# Fitting a nanobody to a Streptomyces protein

A tryptophan sits on one of our target's helices, with a glutamate and a histidine for neighbours, offering an aromatic surface amid many charged side chains. The target is a putative WD-40 repeat protein from Streptomyces, or possibly one domain of it.

Here is the target: MGRQERPLDPGAGPEQRFAFALRKLRSEAGGPTYRAMAQRTPYTVSTLSRAAAGEQLPSLEVTLAYVAACGGDREEWERHWRQTSEEIALRAVEDDDAEPPYQGLARFEPGDHERFFGRDRE

And here is our starting nanobody: QVQLVESGGGLVQAGGSLRLSCAASGRTSRIFAMGWFRQAPGKEREFVAAINWFDGITYYADSVKGRFTISRDNAKNTVYLQMNSLKPEDTAVYYCAAANLYLLSDPTESSFDYWGQGTQVTVSS

Folding the sequences together gives this model.
């Protein structure tokens, strides 16, 4: 089996969910070590293990190298990566729609409402 | 290559309960969501319930909300449909389905890539 990895929580967001899926692919491939996988990619052991650590979404290139080392399908995993990348990007847009904690008259509200300073509403 | 096998169908009186199971085998790392559809005689196949495989987020048709519960056992690659308070209109062949992409919105038939052969559920009045 490969090296012991920190447990993931796939319910903690798209980054950990994607990493969990990568680890399932590796397990189904017979659990190759990251050292064995690295010999079949242009990436280091550290880069491959970090791709499945759940801390951030790896790049598409690193993802596809990981997937190829585990016998996975390139087109399927490119779709998985794009879906996850879009989910993360959408999360960032939703966070930008939250009213900022500062305030001023100069603030531009993009079609919704201002809040803060003695207001509590939704 | 993913195979899906349903079980747990049968005959039950109205008001009763059944639990369906669907076991996945083959390249199960391709499974990102699983769900259930049903088809009554002379009707189009309709969505019942679905669950995203890794985070467990669920979707239900309005007609079954509050009565049916979908769940999964990742270790056994199995999804379950607990059907309570069954009605004669729940009579149908129930199909297990699996998707190789996460469900981000209400699913349709085109959301799913792999299908089981179906199991009959008959609810007598």

Nothing here is measured: the structures are predicted, and each swap's effect is inferred from a computed score for the interface. Numbering runs sequentially along each chain, without an antibody scheme, and every swap is in the binder.

At the start, the binder's Phe32, in the CDR1 loop, rests against that tryptophan, Trp77. CDR2 places Phe54 by the target's Phe20 and Ala21, while CDR3 lies along the target helix bearing Arg79, His80 and Gln83.

## 1. Arg30→Ile

We begin in CDR1, where Arg30 lies against the target's Glu76 and forms a salt bridge with it. Arg30→Ile underperforms in silico against the starting design. No reliable binding position emerges, plausibly because a hydrocarbon side chain cannot replace the charge pairing.

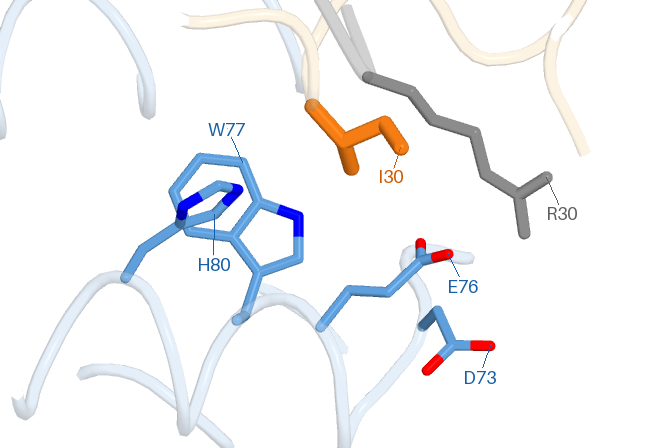
Arg30→Ile, with the old side chain gray, the new one orange, and the target's Asp73, Glu76, Trp77 and His80 blue. These views use one predicted model apiece and draw its polar contacts as dashes; the description keeps to bonds found in a majority of the models.

## 2. Arg30→Ile and Phe54→Tyr

Now the same swap comes with Phe54→Tyr in CDR2, where phenylalanine touches the target's Pro10, Phe20, Ala21 and Lys24. By the score, this design ties with the start, which we keep.

Ile30 rests on the target's Glu76, Tyr54 trades Lys24 for Arg17, and the binder's Ser29 stops packing against Glu28. Since only the tyrosine differs from design 1, it appears to offset the isoleucine, perhaps by reaching Arg17.

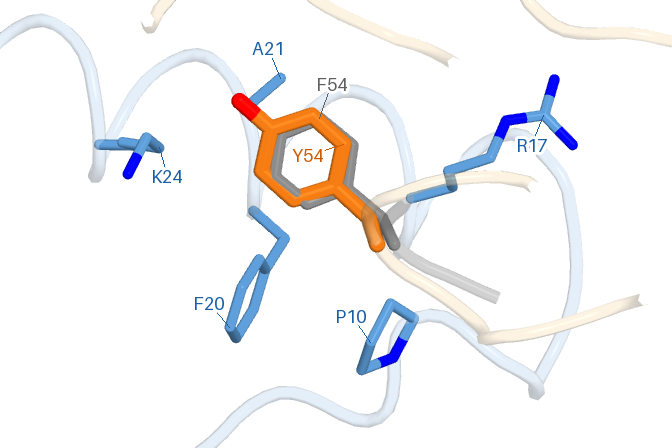
Phe54→Tyr among the target's Pro10, Arg17, Phe20, Ala21 and Lys24.

## 3. Gly26→His and Arg30→Tyr

In CDR1, Gly26→His adds a side chain where glycine just grazes the target's Glu28, and Arg30→Tyr replaces the partner of Glu76. The result is a predicted loss, with the binder's placement uncertain. The missing salt bridge is a suspect, though the histidine may contribute.

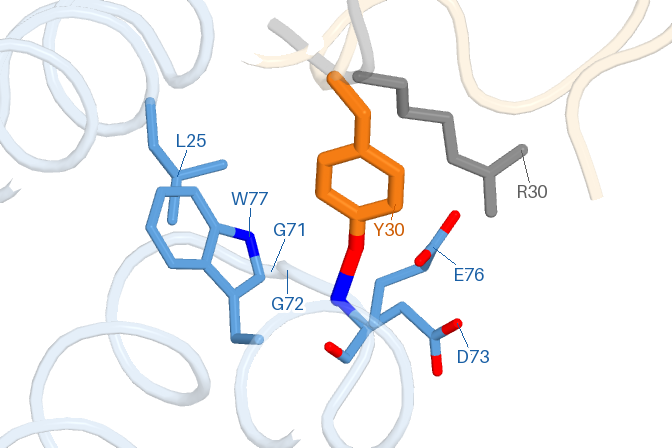
Arg30→Tyr near the target's Leu25, Asp73, Glu76 and Trp77.

## 4. Ser29→Asp and Tyr114→Lys

Ser29, in CDR1, nestles against the target's Lys24, Leu25 and Glu28, hydrogen bonding to Glu28 through both backbone and side chain. Tyr114, in CDR3, only brushes the target's Glu76. With Ser29→Asp and Tyr114→Lys, the design is inferior by the score and finds no convincing pose. Aspartate may repel Glu28, but we cannot separate the two swaps.

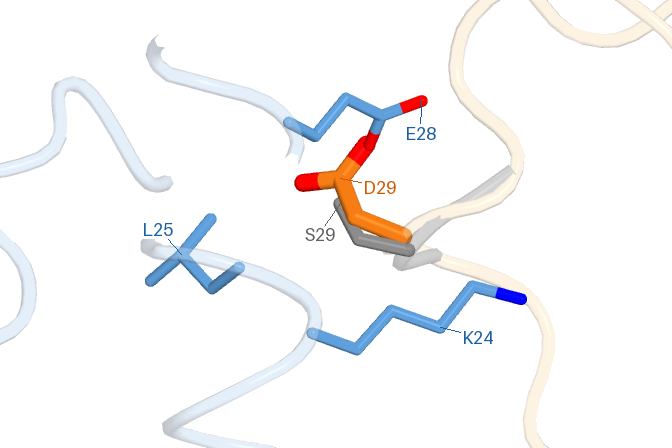
Ser29→Asp laid onto the earlier pose, beside the target's Lys24, Leu25 and Glu28.

## 5. Ser29→Ala and Leu104→Val

Ser29→Ala removes the hydroxyl that bonds to the target's Glu28, and Leu104→Val shortens a CDR3 side chain resting on the target's Gln83. This is a predicted gain, and it becomes the best design so far.

Ala29 keeps the serine's packing and backbone hydrogen bond, and Val104 still meets Gln83. The binder's Arg30 loses its packing against Glu76 but retains the salt bridge. Smaller side chains may settle more easily, although the contacts don't explain the gain.

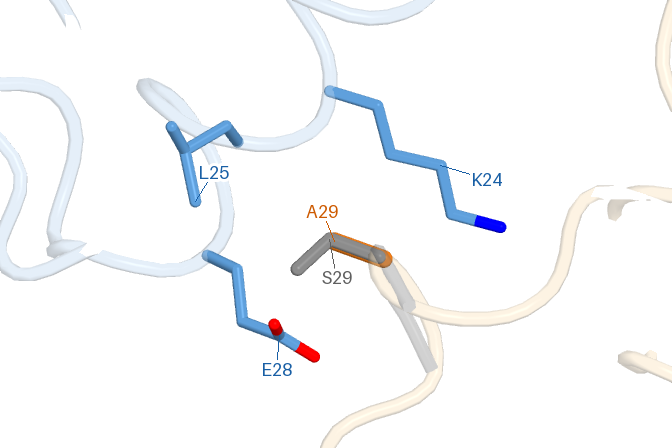
Ser29→Ala against the target's Lys24, Leu25 and Glu28.

## 6. Phe54→Leu and Tyr102→Arg

Phe54→Leu removes the ring touching the target's Pro10, Phe20, Ala21 and Lys24. Tyr102→Arg changes a CDR3 residue that leans on the target's Arg17 and bonds through its backbone to Gln83. The pair outperforms the best design so far by a wide margin in silico, so we carry both forward.

Leu54 keeps Phe20 and Ala21, leaves Pro10 and Lys24, and picks up Arg17, as tyrosine did earlier. Arg102 preserves its predecessor's contacts, despite bringing a positive charge close to Arg17. A better fit at position 54 could be the reason, but neither swap is tested alone.

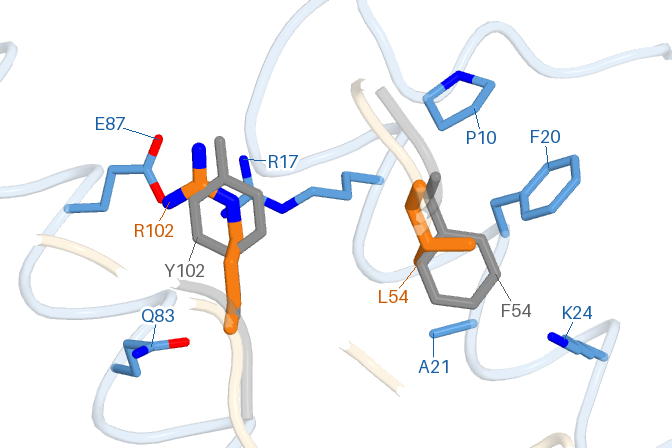
Phe54→Leu and Tyr102→Arg with the target's Pro10, Arg17, Phe20, Ala21, Lys24 and Gln83.

## 7. Ala29→Thr

Ala29 now touches the target's Lys24 and Glu28, with its backbone bonded to the latter. Ala29→Thr alone brings a large predicted loss, leaving no dependable pose. Since serine fits here, threonine's branching is a likelier culprit than its hydroxyl: the space is probably tight.

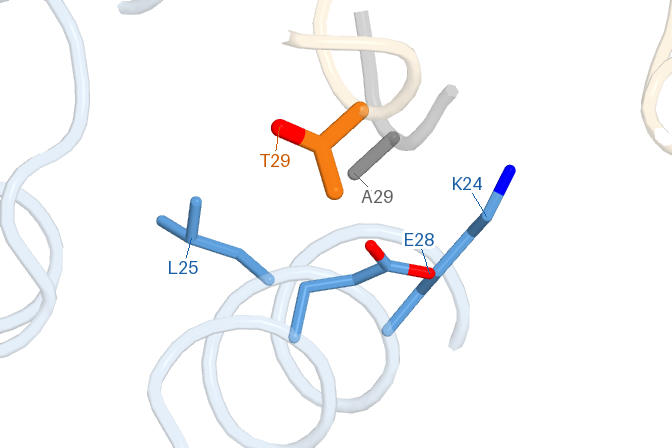
Ala29→Thr beside the target's Lys24, Leu25 and Glu28.

## 8. Phe32→Leu and Leu54→Phe

Phe32→Leu takes away the ring lying on the target's Ala21, Trp77 and His80. Leu54→Phe restores a ring where leucine meets the target's Arg17, Phe20 and Ala21. By the score, this design is far inferior, and it cannot be placed with confidence. Lost aromatic packing at 32, a poorer fit at 54, or both could be responsible.

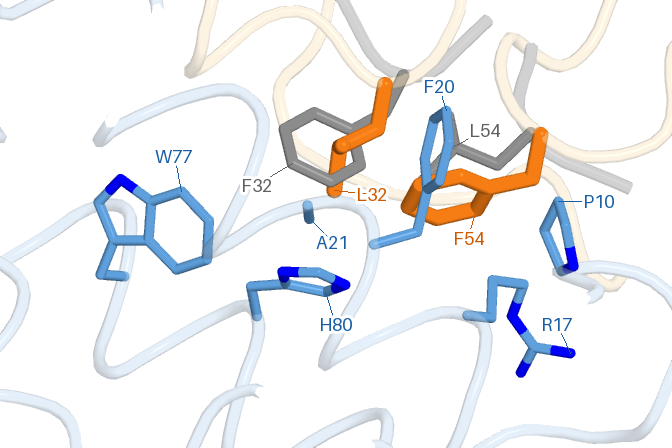
Phe32→Leu and Leu54→Phe with the target's Arg17, Phe20, Ala21, Trp77 and His80.

## 9. Leu101→Phe

Leu101, in CDR3, sits among the target's Arg79, His80 and Gln83. Leu101→Phe underperforms badly in silico.

The ring touches only His80, and next door the binder's Asn100 loses its packing on Glu76 and its hydrogen bonds to Glu76 and Arg79. Both side chains are hydrophobic, so shape is the likely issue: a broad, rigid ring may push this stretch of loop off the helix.

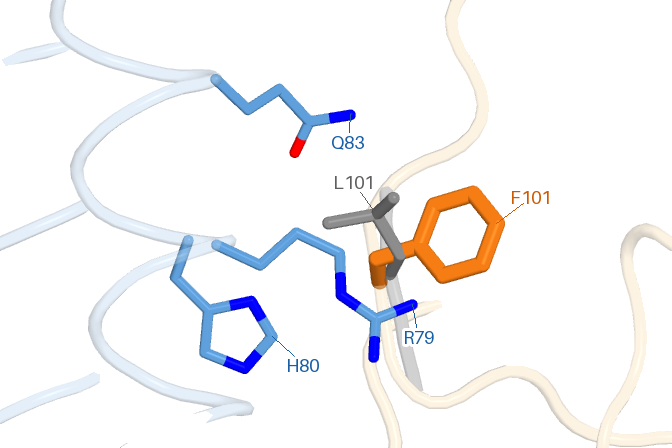
Leu101→Phe by the target's Arg79, His80 and Gln83.

## 10. Thr28→Arg and Phe32→Leu

Thr28→Arg changes a CDR1 residue whose backbone bonds to the target's Glu28, while Phe32→Leu again removes the ring from Trp77. We get a large predicted loss and no trustworthy pose. Arginine could in principle pair with Glu28, but it doesn't rescue this design. Suspicion of Phe32→Leu grows, without proof.

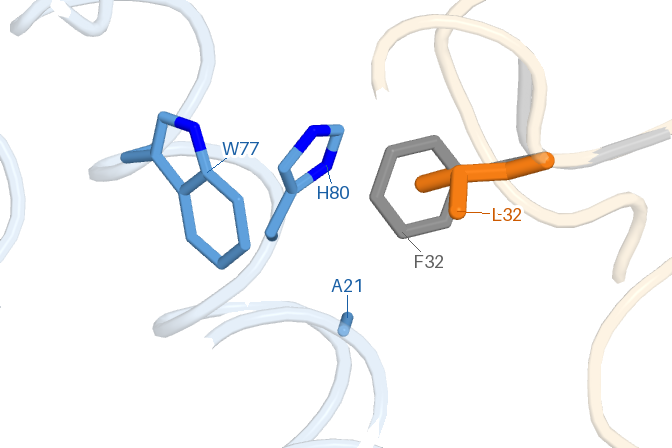
Phe32→Leu laid onto the earlier pose, with the target's Ala21, Trp77 and His80.

## 11. Leu101→Phe and Arg102→Lys

Leu101→Phe again replaces the leucine on the target's Arg79, His80 and Gln83, and Arg102→Lys changes the positive side chain beside Arg17. The design is far inferior by the score, with its position unresolved. Phenylalanine was costly enough alone, so we learn little about lysine.

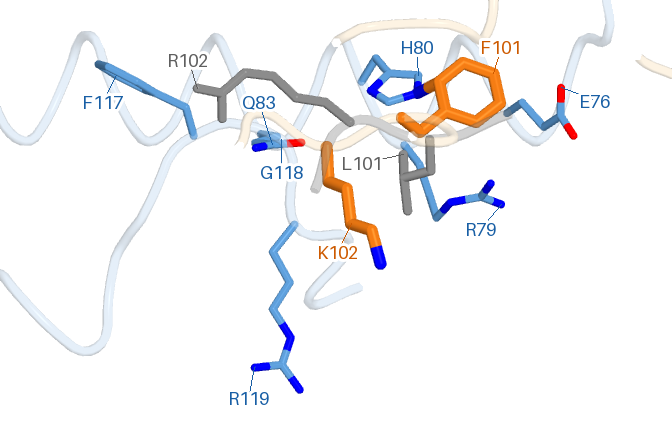
Leu101→Phe and Arg102→Lys with target residues including Glu76, Arg79, His80 and Gln83.

## 12. Tyr114→Phe

Tyr114→Phe removes a hydroxyl from a CDR3 residue that by now has no consistent contact with the target. This design is superior by the score and becomes the best design so far.

Phe114 makes no lasting contact either, but the binder's Thr28 gains a side-chain hydrogen bond to the target's Glu28. The effect may be indirect, through how the loops sit; the contacts don't show how.

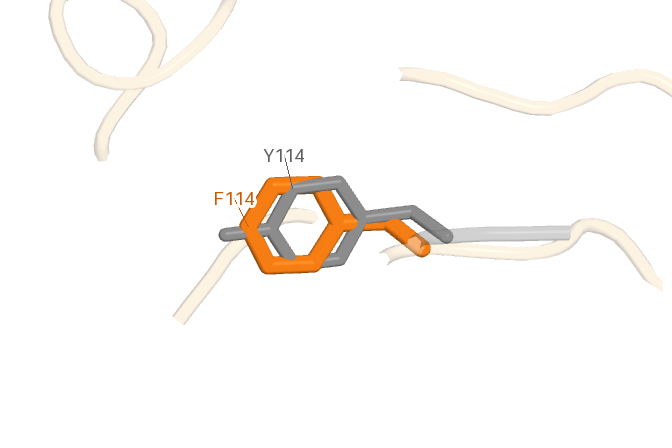
Tyr114→Phe, with no target residue close enough to draw.

## 13. Thr28→Trp and Asp55→Tyr

Thr28 now bonds to the target's Glu28 through both backbone and side chain. Asp55, in CDR2, lies against the target's Arg17 in a salt bridge. Thr28→Trp with Asp55→Tyr underperforms heavily in silico, and no clear binding arrangement remains. Each swap trades a small polar partner for a bulky aromatic, so either could be to blame.

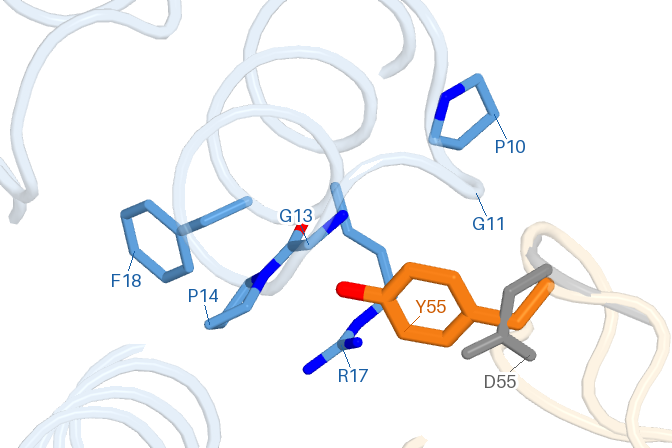
Asp55→Tyr laid onto the earlier pose, near the target's Pro10, Pro14, Arg17 and Phe18.

## 14. Arg27→Ser and Phe32→Thr

Arg27→Ser shortens a CDR1 side chain that hydrogen bonds to the backbone of the target's Gly71. Phe32→Thr replaces the ring on the target's Ala21, Trp77 and His80. The predicted loss is large, and the pose is uncertain. Serine probably cannot reach as far, nor threonine cover as much surface, but their shares are unknown.

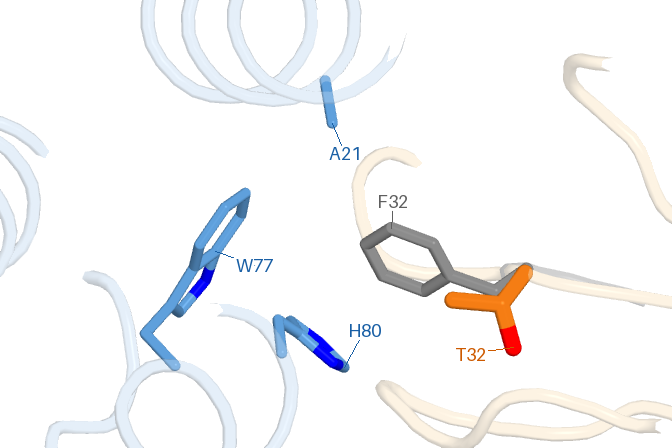
Phe32→Thr laid onto the earlier pose, facing the target's Ala21, Trp77 and His80.

## 15. Thr28→Asn and Leu54→Phe

Thr28→Asn alters a hydrogen-bonding partner of the target's Glu28, and Leu54→Phe enlarges the residue on Arg17, Phe20 and Ala21. This combination is far inferior by the score.

The binder shifts, and neither new residue holds a stable contact. Both returns to Phe54 have now fared poorly, which hints that leucine suits this site, though each came with another swap.

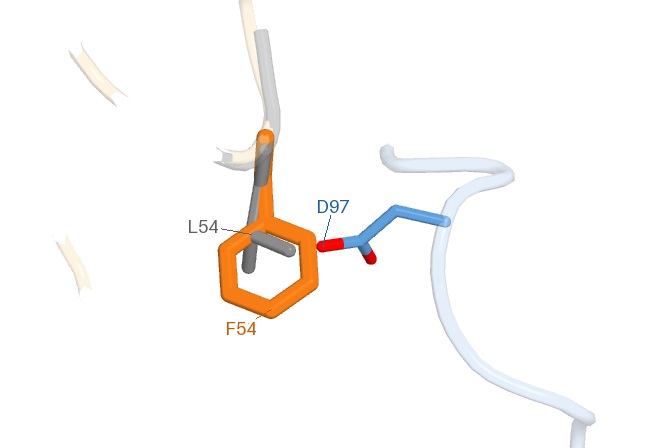
Leu54→Phe near the target's Asp97, with the old binder laid onto the new pose.

## 16. Leu101→Tyr and Arg102→Tyr

Leu101→Tyr puts a ring where leucine meets the target's Arg79, His80 and Gln83, and Arg102→Tyr restores the original residue beside Arg17. A large predicted loss follows, without a credible pose. Tyr102 was accommodated in earlier designs, while a ring at 101 was costly alone, so Tyr101 is the stronger suspect.

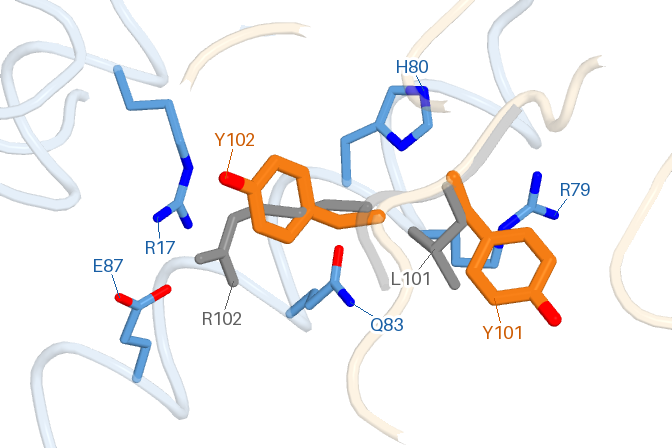
Leu101→Tyr and Arg102→Tyr with the target's Arg17, Arg79, His80, Gln83 and Glu87.

## 17. Arg102→His

Arg102 lies against the target's like-charged Arg17, with its backbone bonded to Gln83. Arg102→His leaves the score essentially unchanged, so we keep arginine.

Histidine preserves the packing and backbone bond and adds a hydrogen bond to Arg17. Elsewhere, the binder's Arg27 trades the target's Gly71 for a salt bridge with Glu28, and Thr28 loses its side-chain bond to that glutamate. These changes may roughly cancel.

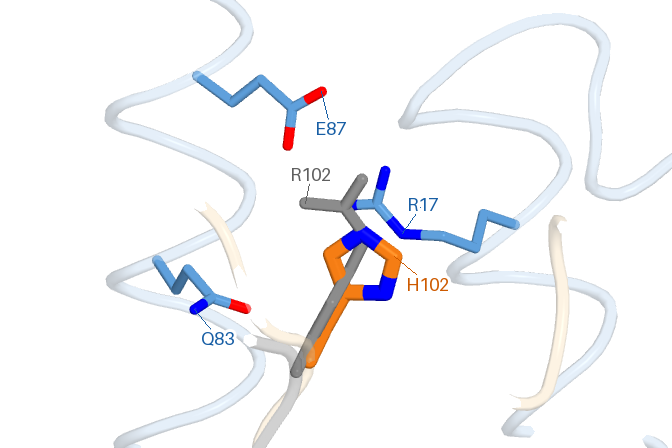
Arg102→His beside the target's Arg17, Gln83 and Glu87.

## 18. Arg30→Asn and Val104→Gln

Arg30→Asn removes the charge paired with the target's Glu76, and Val104→Gln puts a polar side chain where valine rests on Gln83. In silico, the design underperforms by a wide margin.

Asn30 hydrogen bonds to Glu76, and Gln104 both touches Gln83 and bonds to it. New hydrogen bonds, then, need not mean improvement. A neutral bond may be a poor substitute for the salt bridge, or glutamine may be costly to pull out of water.

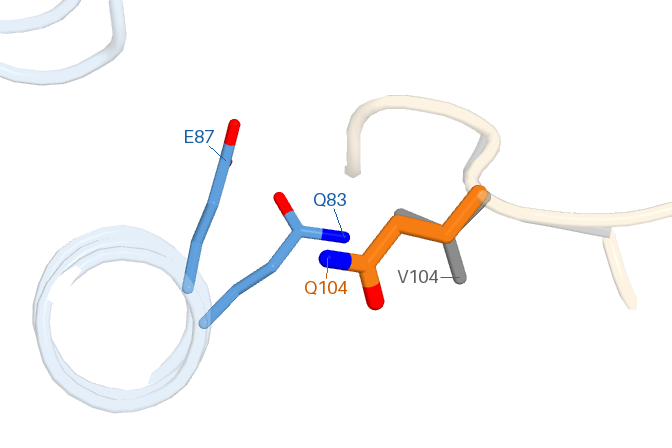
Val104→Gln next to the target's Gln83 and Glu87.

## What the predictions favor

The overall best is design 12, which carries Ser29→Ala, Phe54→Leu, Tyr102→Arg, Leu104→Val and Tyr114→Phe. It is far superior to the start by the score, and its interface is predicted with confidence.

Here is its sequence: QVQLVESGGGLVQAGGSLRLSCAASGRTARIFAMGWFRQAPGKEREFVAAINWLDGITYYADSVKGRFTISRDNAKNTVYLQMNSLKPEDTAVYYCAAANLRLVSDPTESSFDFWGQGTQVTVSS

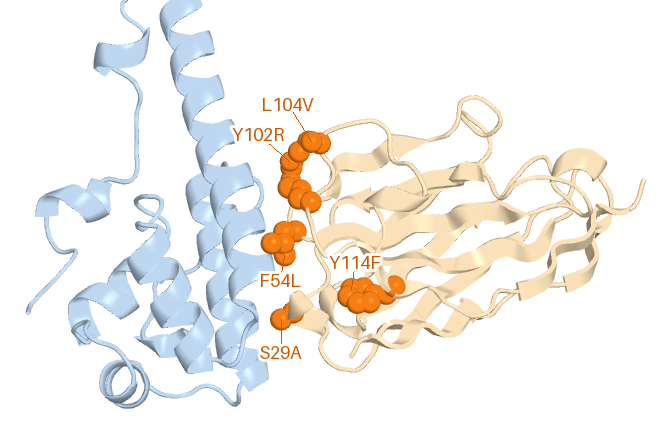
The whole final complex, with the target pale blue, the binder pale orange, and side chains that differ from the start as orange spheres.

So what does this target want? The predictions favor hydrophobic side chains of particular shapes: the binder's Phe32 on the target's Trp77 and His80, Leu54 on Arg17, Phe20 and Ala21, and Leu101 among Arg79, His80 and Gln83. They also favor a very small residue at binder position 29. Single swaps support the choices at 29 and 101, while those at 32 and 54 rest on paired swaps.

Around that core, the favored design pairs charges, Arg30 with the target's Glu76 and Asp55 with its Arg17, while Arg27 and Thr28 hydrogen bond to its Gly71 and Glu28. Binder position 102 accepts arginine or histidine, both keeping the backbone bond to Gln83. A compact valine serves at 104, and phenylalanine is preferred to tyrosine at 114, outside the interface.

The predictions argue against threonine's branching at 29 and aromatic rings at 101. More tentatively, they warn against removing the ring at 32, returning to phenylalanine at 54, replacing Thr28, or giving up either salt bridge without a compensating change.